A glutamate with an aspartate beside it, lying where a loop gives way to a helix, is the most distinctive residue of the site examined on this bacterial DUF1871 domain-containing protein. The binder was a 112-residue nanobody (VHH), for which the starting model gave no reliable docking position. All structures and binding effects here are model predictions, and experiments might show otherwise.

Target sequence: MANVEAVQAILRRWDPMDLAPGEFAPADEYDSYAPQIVSLVAQGCSVEQIFDHLQRLRSGMVCMRENPKHDKEIAGEIIATLRGDLGMDFNPSVSQ

Starting nanobody: EVQLVESGGGLVQAGGSLRLSCVASGITISNNPMAWYRQPPGNERDWVATIMPSSTYYADSVKGRFTVSRDNAKNTLYLQMNSLEPEDTATYYCWDHLNFIWGQGTLVTVSS

A model of the two together, with the target as the first chain:
């Protein structure tokens, strides 16, 4: 539950459809993606595998624009958050 | 087995209406991001509409004419299509965006 909530917050900053959840769209628009991502990380998926998953999700969304740099940053943030910041200075960059 | 099965397609006159259904089995879709796509004859699959947990989104070509909805008790996604035009002729597919599952499609033919 706490892991799911942490990933939900990260996914709101990921915001691939440019919806601004909590400002111009309901905060929960991406929340349903979080449990599966938590499960993938728990199964030992690498940052690259989480990145691939985010790219796959983005490719099916209405915006259709690729953003691999952002997806990679978000994947890294998810891994760092769920694995306890493994000595990385990876910052959940919009946590403020 | 996990399946999405579309139904409700058929032949309809321009200006008419149809309601498509997509029944899910083997999964619950009540909070899943879901979408409708269509593939006109001889063309690529195009996005039509998306339903998120709290919001809906539509392609410009169908705004005001099509409405996506779901009935959680029936585990079913709907597409209400009004004011149909010949350009709406296509095979319509249901898509579960969370699980990456396509339905098999239902053909809609709109005659002029």
């Amino acid at each position: 539950m706490a892991n799911v909530e942490a990933v939900q917050a990260i996914l709101r900053r990921w915001d691939p459809m440019d919806l601004a959840p909590g400002e111009f769209a309901p905060a929960d628009e991406y929340d349903s993606y979080a449990p599966q991502i938590v499960s993938l990380v728990a199964q030992g998926c690498s940052v690259e595998q989480i990145f691939d998953h985010l790219q796959r999700l983005r490719s099916g969304m209405v915006c259709m624009r690729e953003n691999p740099k952002h997806d990679k940053e978000i994947a890294g943030e998810i891994i760092a958050t769920l694995r306890g910041d493994l000595g990385m200075d990876f910052n959940p960059s919009v946590s403020q | 087995e996990v399946q999405l099965v579309e139904s409700g397609g058929g032949l309809v006159q321009a200006g008419g209406s149809l309601r498509l259904s997509c029944v899910a089995s083997g999964i619950t879709i009540s909070n899943n991001p879901m979408a409708w796509y269509r593939q006109p004859p001889g063309n690529e699959r195009d996005w039509v509409a998306t339903i998120m947990p709290s919001s809906t989104y539509y392609a410009d070509s169908v705004k005001g004419r099509f409405t996506v909805s779901r009935d959680n008790a029936k585990n079913t996604l709907y597409l209400q299509m009004n004011s149909l035009e010949p350009e709406d002729t296509a095979t319509y597919y249901c898509w579960d965006h969370l699980n990456f599952i396509w339905g098999q499609g239902t053909l809609v033919t709109v005659s002029s």

Residues are numbered sequentially along each chain, not by an antibody scheme. Substitutions always refer to the binder.

## Trial 1: F100L

F100L replaced an aromatic ring in CDR3 with a smaller, branched hydrocarbon. Without a dependable starting pose, F100 had no assignable partners. The variant scored below the starting design. Its own placement was also uncertain, so contacts could not explain the decline.

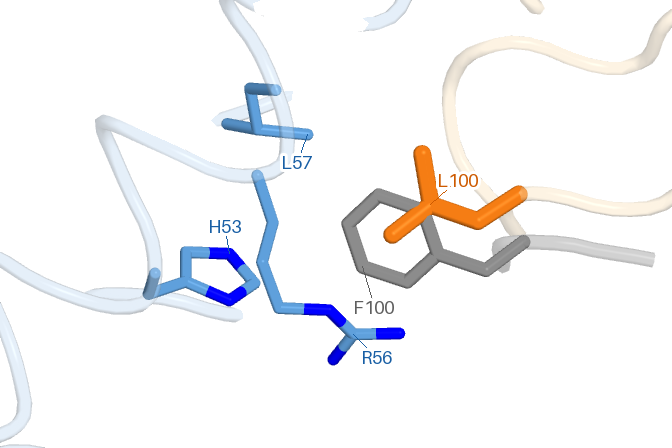
Binder substitution F100L near target H53, R56 and L57, with the old side chain gray, the new one orange and target residues blue. Dashes in these pictures mark polar contacts in a single prediction; a bond that most other predictions lack is treated as absent in the text.

## Trial 2: N99F

N99F exchanged a small polar amide in CDR3, whose contacts were unknown, for a large hydrophobic ring. It scored about level with the starting design and was not kept. The complex remained unresolved, which left the needs of this position open.

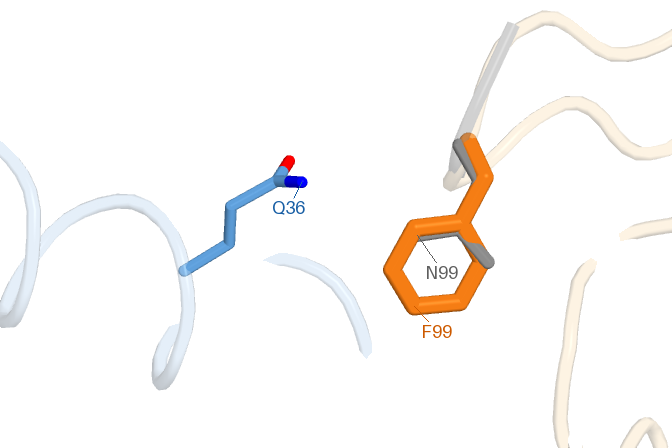
Binder substitution N99F, with target Q36.

## Trial 3: S54D/S55P

S54D/S55P put a negative charge and a backbone-restricting proline into CDR2, in place of two serines with no established partners. The pair was predicted to diminish binding. No reliable pose emerged, and the two effects could not be separated in this variant.

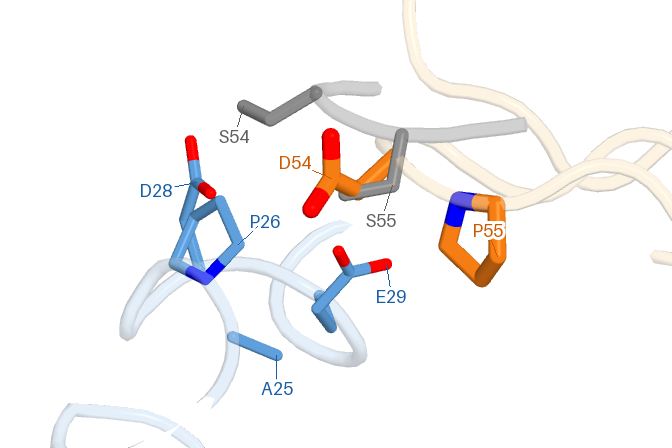
Binder substitutions S54D/S55P, with target A25, P26, D28 and E29.

## Trial 4: F100E

F100E swapped the CDR3 phenylalanine, still without defined contacts, for a flexible acidic side chain. The result was a score below that of the starting design. Losing hydrophobic surface or adding charge could have been responsible, but the docking was too uncertain to tell.

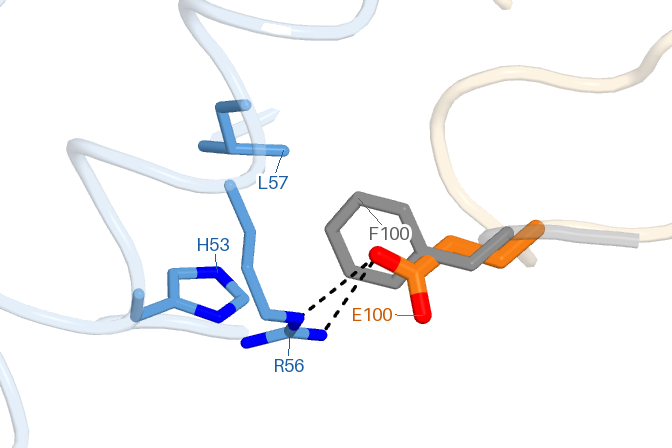
Binder substitution F100E, with target H53, R56 and L57.

## Trial 5: S54D

S54D tested the CDR2 aspartate alone, replacing a serine whose surroundings were undetermined. It was predicted to diminish binding, again without a trustworthy pose. The aspartate was therefore unfavorable even without the adjacent proline, possibly because the target surface is itself acidic.

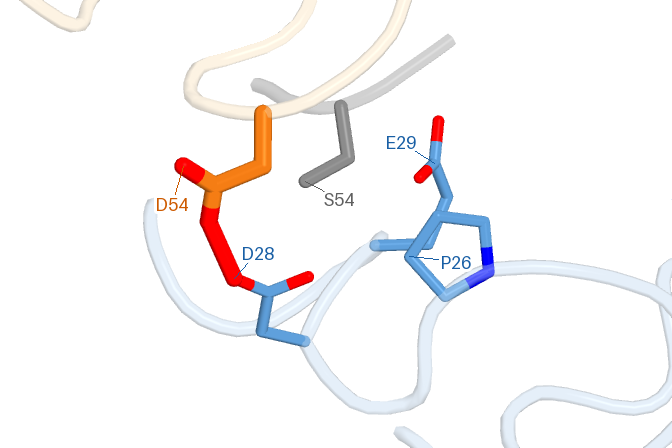
Binder substitution S54D, with target P26, D28 and E29.

## Trial 6: S54P

S54P removed both the hydroxyl and the backbone NH of the same unplaced serine. This variant scored below the starting design, and no contacts could be assigned. Both replacements tried here had changed a small, neutral hydrogen-bond donor, which may have been the common cost.

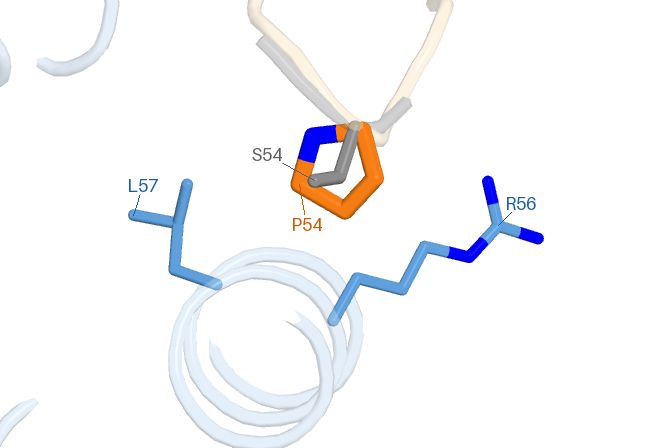
Binder substitution S54P, with the old binder laid onto the new pose and target R56 and L57 drawn.

## Trial 7: F100Y

F100Y added a hydroxyl to the CDR3 ring, for which no partners had been identified. The substitution was predicted to diminish binding. An uncertain pose gave no structural reason, although phenylalanine had now been preferred to leucine, glutamate and tyrosine.

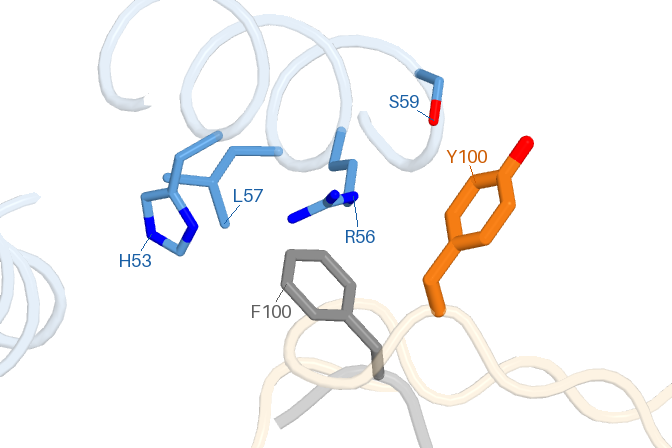
Binder substitution F100Y, with target H53, R56, L57 and S59.

## Trial 8: N31G

N31G removed a CDR1 side chain with no known contacts and gave the backbone more freedom. Predicted binding was essentially unchanged, and the nanobody still had no settled position. The starting sequence remained the best design so far.

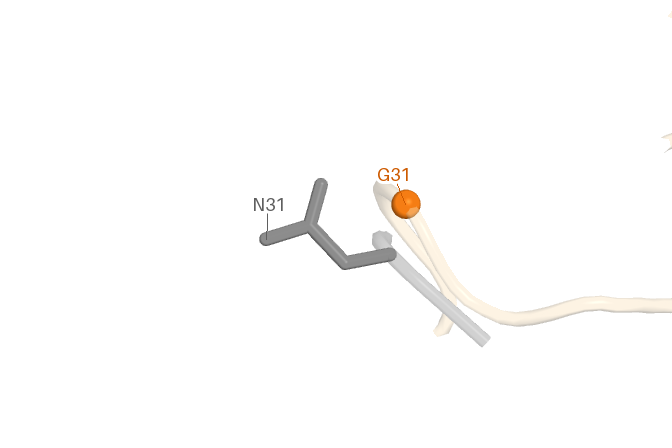
Binder substitution N31G, with no target residue close enough to be drawn.

## Trial 9: H97Q

H97Q replaced a CDR3 histidine, whose partners were undefined, with a more flexible amide. The variant scored above the starting design and became the best design so far.

The nanobody now docked with confidence. Binder Q97 hydrogen-bonded to target Y33 and to the backbone of target L57, while resting against target Y33 and G60. Glutamine can donate and accept hydrogen bonds at the same time, and it probably anchored CDR3 by linking these two helical segments.

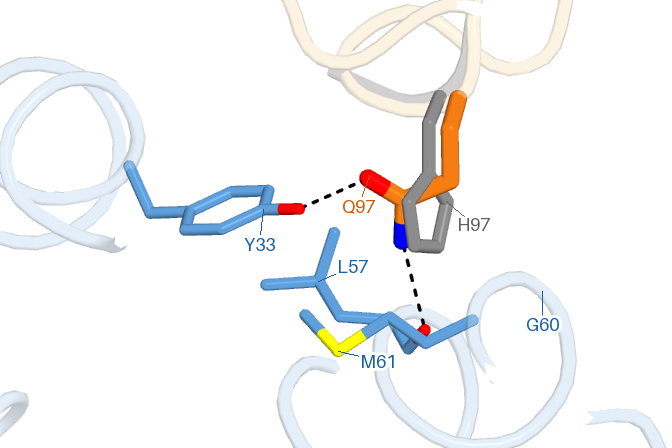
Binder substitution H97Q, with target Y33, L57, G60 and M61.

## Trial 10: P53S

P53S changed a CDR2 proline that lay against target E29. It was predicted to boost binding over the H97Q design and was carried forward.

The new S53 touched and hydrogen-bonded to target D28. Neighboring binder S54 gained a hydrogen bond to target E29, while giving up one to D28 and its contact with target P26. Unlike proline, serine offers a hydroxyl and a backbone NH, and it likely let the loop fit the acidic pair better.

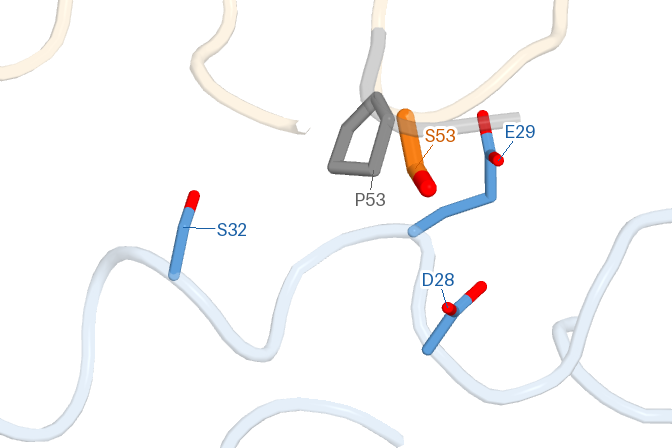
Binder substitution P53S, with target D28, E29 and S32.

## Trial 11: N31R/M52L

N31R/M52L altered two loops. In CDR1, N31 only grazed target S32, whereas in CDR2, M52 lay against target M17, E29, Y30 and Y33. The double variant scored above the best design so far and took its place.

Binder R31 formed a salt bridge with target D28 and a backbone hydrogen bond to target S32. L52 retained only the M17 and E29 contacts, and the backbone of binder S53 gained a hydrogen bond to E29. Charge pairing or a better-seated CDR2 could have explained the gain, but neither substitution was tested alone.

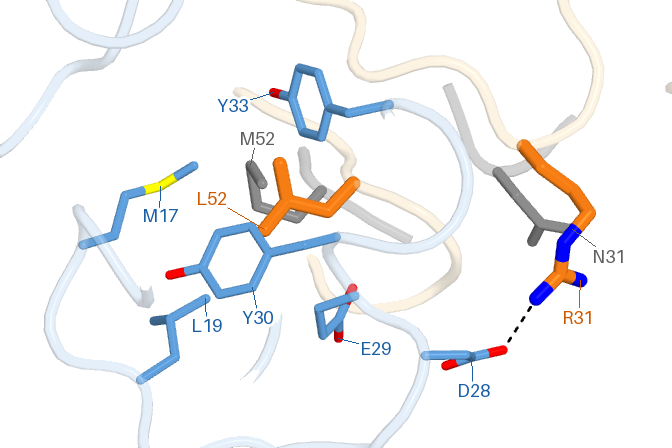
Binder substitutions N31R/M52L, with target M17, L19, D28, E29, Y30 and Y33.

## Trial 12: Q97L/F100Y

Q97L/F100Y changed two CDR3 residues. Q97 had linked target Y33 to the L57 backbone and touched G60, while F100 had rested on target R56 and L57. The combination scored far below the best design so far.

No dependable pose remained. Leucine cannot make the side-chain hydrogen bonds of glutamine, which offered a plausible cause. However, F100Y had been unfavorable in the starting sequence and may also have contributed.

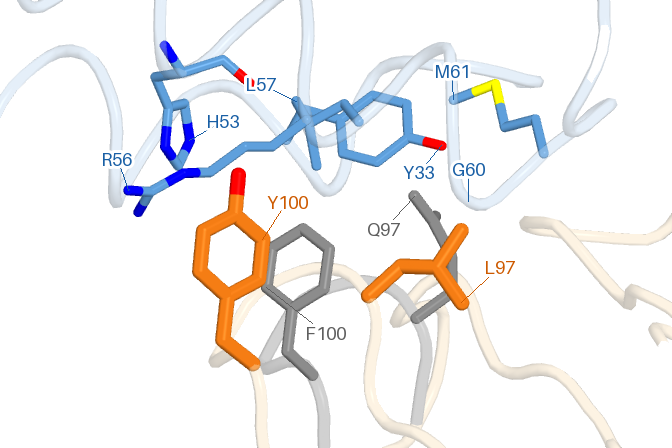
Binder substitutions Q97L/F100Y, with target Y33, H53, R56, L57, G60 and M61.

## Trial 13: S54R/L98V

S54R/L98V enlarged a CDR2 serine whose backbone bonded to target E29 and shortened a CDR3 leucine that contacted target S32, Y33 and Q36. Together they were predicted to diminish binding greatly.

R54 kept the backbone bond, touched target P26 and formed a salt bridge with target D28, but V98 no longer reached Q36. Binder F100 picked up target H53. Binder N99 lost its hydrogen bond to Q36, binder Q97 its packing against Y33, and binder Y57 its contact with target L19. These losses may have outweighed the new salt bridge, though neither substitution could be singled out.

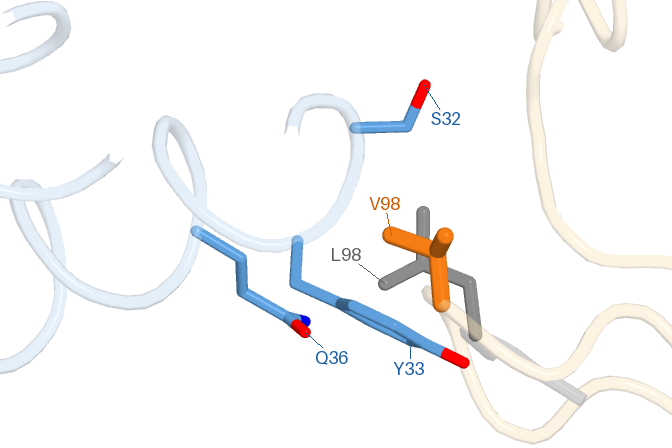
Binder substitution L98V, with target S32, Y33 and Q36.

## Trial 14: R31Y/P33R

R31Y/P33R affected CDR1, where R31 paired with target D28 and bonded through its backbone to S32, and P33 sat against target Y33. The variant scored far below the best design so far and could no longer be docked reliably. Removing the salt bridge or replacing a compact proline with a long, charged side chain might each have been disruptive.

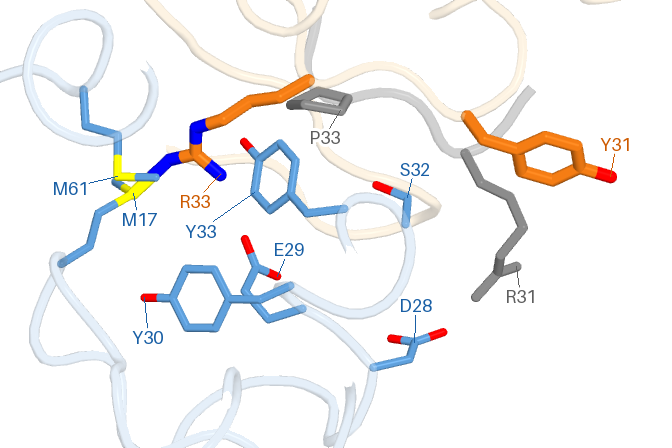
Binder substitutions R31Y/P33R, with target M17, D28, E29, Y30, S32, Y33 and M61.

## Trial 15: S55A

S55A removed the hydroxyl of a CDR2 serine that hydrogen-bonded to target E29 through both side chain and backbone. Relative to the best design so far, it was predicted to diminish binding. A55 kept only the backbone bond, while binder Y57 gained contact with target M17. The added contact apparently did not compensate for leaving the glutamate with one donor fewer.

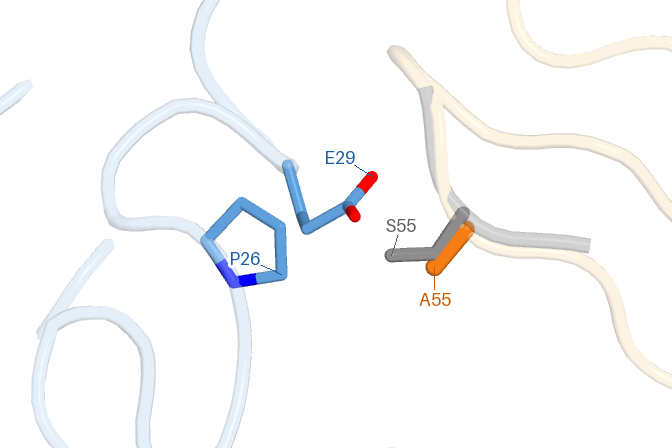
Binder substitution S55A, with target P26 and E29.

## Trial 16: L98M

L98M substituted an unbranched hydrophobic side chain for the CDR3 leucine lying on target S32, Y33 and Q36. It scored far below the best design so far.

M98 touched only S32 and Y33, and the hydrogen bond from binder N99 to Q36 disappeared. The valine-containing variant had lost the same two links. Leucine's particular shape therefore seemed to hold this part of CDR3 against Q36 in a way that hydrophobicity alone did not.

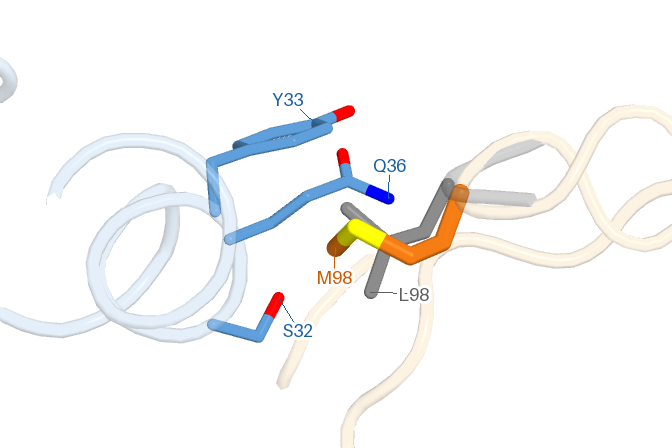
Binder substitution L98M, with target S32, Y33 and Q36.

## Trial 17: S55R

S55R placed a long, positively charged side chain where serine had bonded to target E29 through its hydroxyl and backbone. The substitution was predicted to diminish binding.

R55 retained the backbone bond, hydrogen-bonded to the backbone of target F24, and lay along target A25, P26 and E29. It formed no salt bridge, and binder S53 lost its hold on target D28. As with alanine, the side-chain hydrogen bond to E29 was gone, suggesting that a well-placed hydroxyl mattered more than contact area.

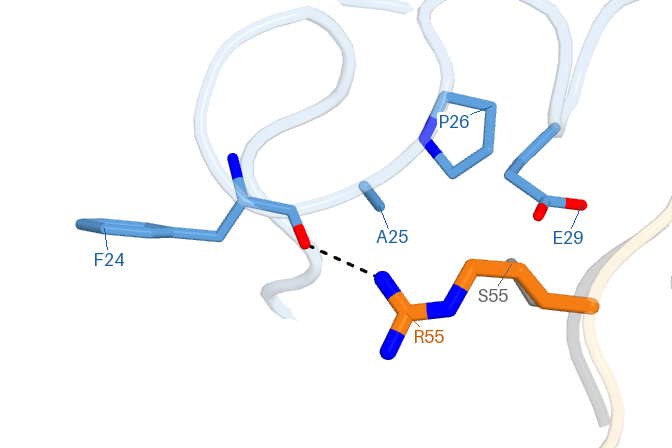
Binder substitution S55R, with target F24, A25, P26 and E29.

## Trial 18: T56A

T56A trimmed a CDR2 threonine that made no consistent contact with the target. The variant scored above the best design so far and was retained.

A56 also had no lasting target contact, but nearby residues shifted. Binder S53 exchanged its hydrogen bond to the side chain of target D28 for one to that residue's backbone. Binder S54 regained its D28 hydrogen bond and its contact with target P26. The benefit was probably indirect, with the smaller residue allowing the loop to settle differently.

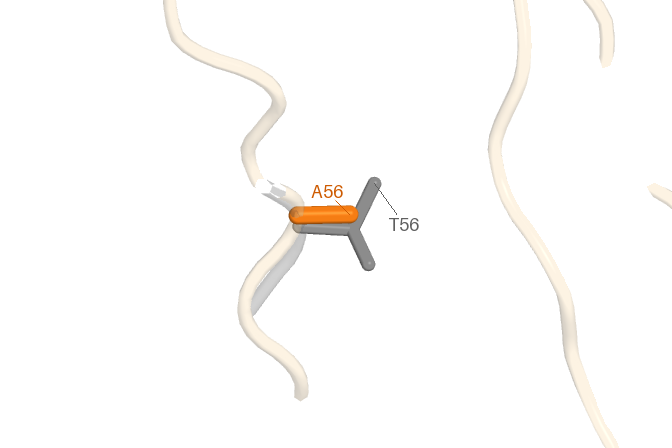
Binder substitution T56A, with no target residue close enough to be drawn.

## Trial 19: F100I

F100I introduced a β-branched side chain in place of the CDR3 ring that rested on target R56 and L57. It scored far below the T56A design.

I100 touched R56 alone, and binder N99 lost its hydrogen bond to target Q36. New contacts from binder Y57 to target M17 and from binder W95 to target G60 did not offset this. Since leucine, glutamate and tyrosine had also been unfavorable before a pose was established, this position appeared to prefer a flat ring without a polar tip.

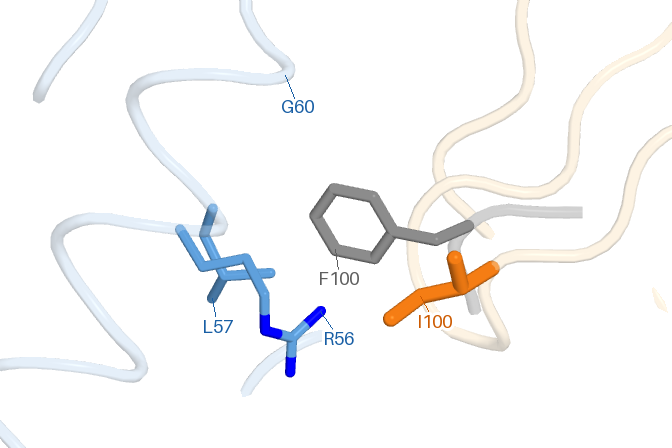
Binder substitution F100I, with target R56, L57 and G60.

## What the predictions favored

The best design overall came from trial 18 and carried N31R/M52L/P53S/T56A/H97Q. It scored far above the starting nanobody and had a confidently modelled interface.

Final nanobody: EVQLVESGGGLVQAGGSLRLSCVASGITISRNPMAWYRQPPGNERDWVATILSSSAYYADSVKGRFTVSRDNAKNTLYLQMNSLEPEDTATYYCWDQLNFIWGQGTLVTVSS

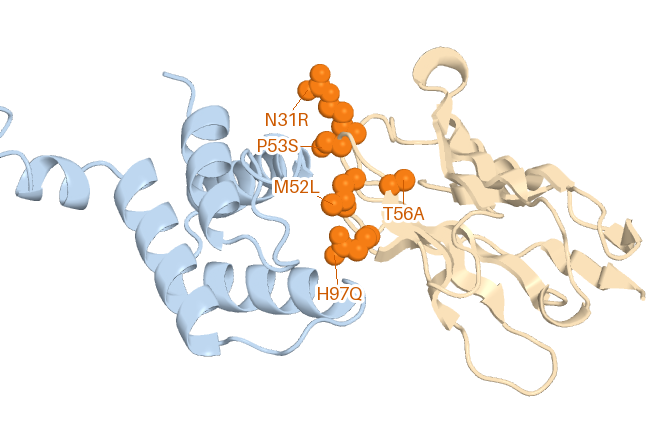
The final complex, with the target pale blue, the binder pale orange and the side chains that differ from the start as orange spheres.

Around target D28 and E29, the predictions favored small hydrogen-bond donors. Binder S53, S54 and S55 all engaged E29 through their backbones, the S55 and Y57 hydroxyls added further bonds, and S53 and S54 also held D28. A small residue at binder position 56 seemed to support this arrangement. Alongside it, binder L52 and Y57 covered target M17 and L19, respectively, and framework W47 met target V62. Binder R31 bonded to target S32 through its backbone, but its earlier salt bridge was not evident in the final model.

Along the helices, the predictions favored precise shape. Binder position 97 suited a glutamine bridging target Y33 and the L57 backbone, position 98 a leucine against Y33 and Q36, and position 100 a phenylalanine across R56 and L57. Binder P33 also rested on Y33. The hydrogen bond from binder N99 to target Q36 was missing from every much poorer variant that still docked.

The predictions argued against losing the S55 hydroxyl, placing aspartate or proline at binder position 54, or assuming that an arginine near the acidic patch would help. They also disfavored treating hydrophobic residues at binder positions 98 and 100 as interchangeable.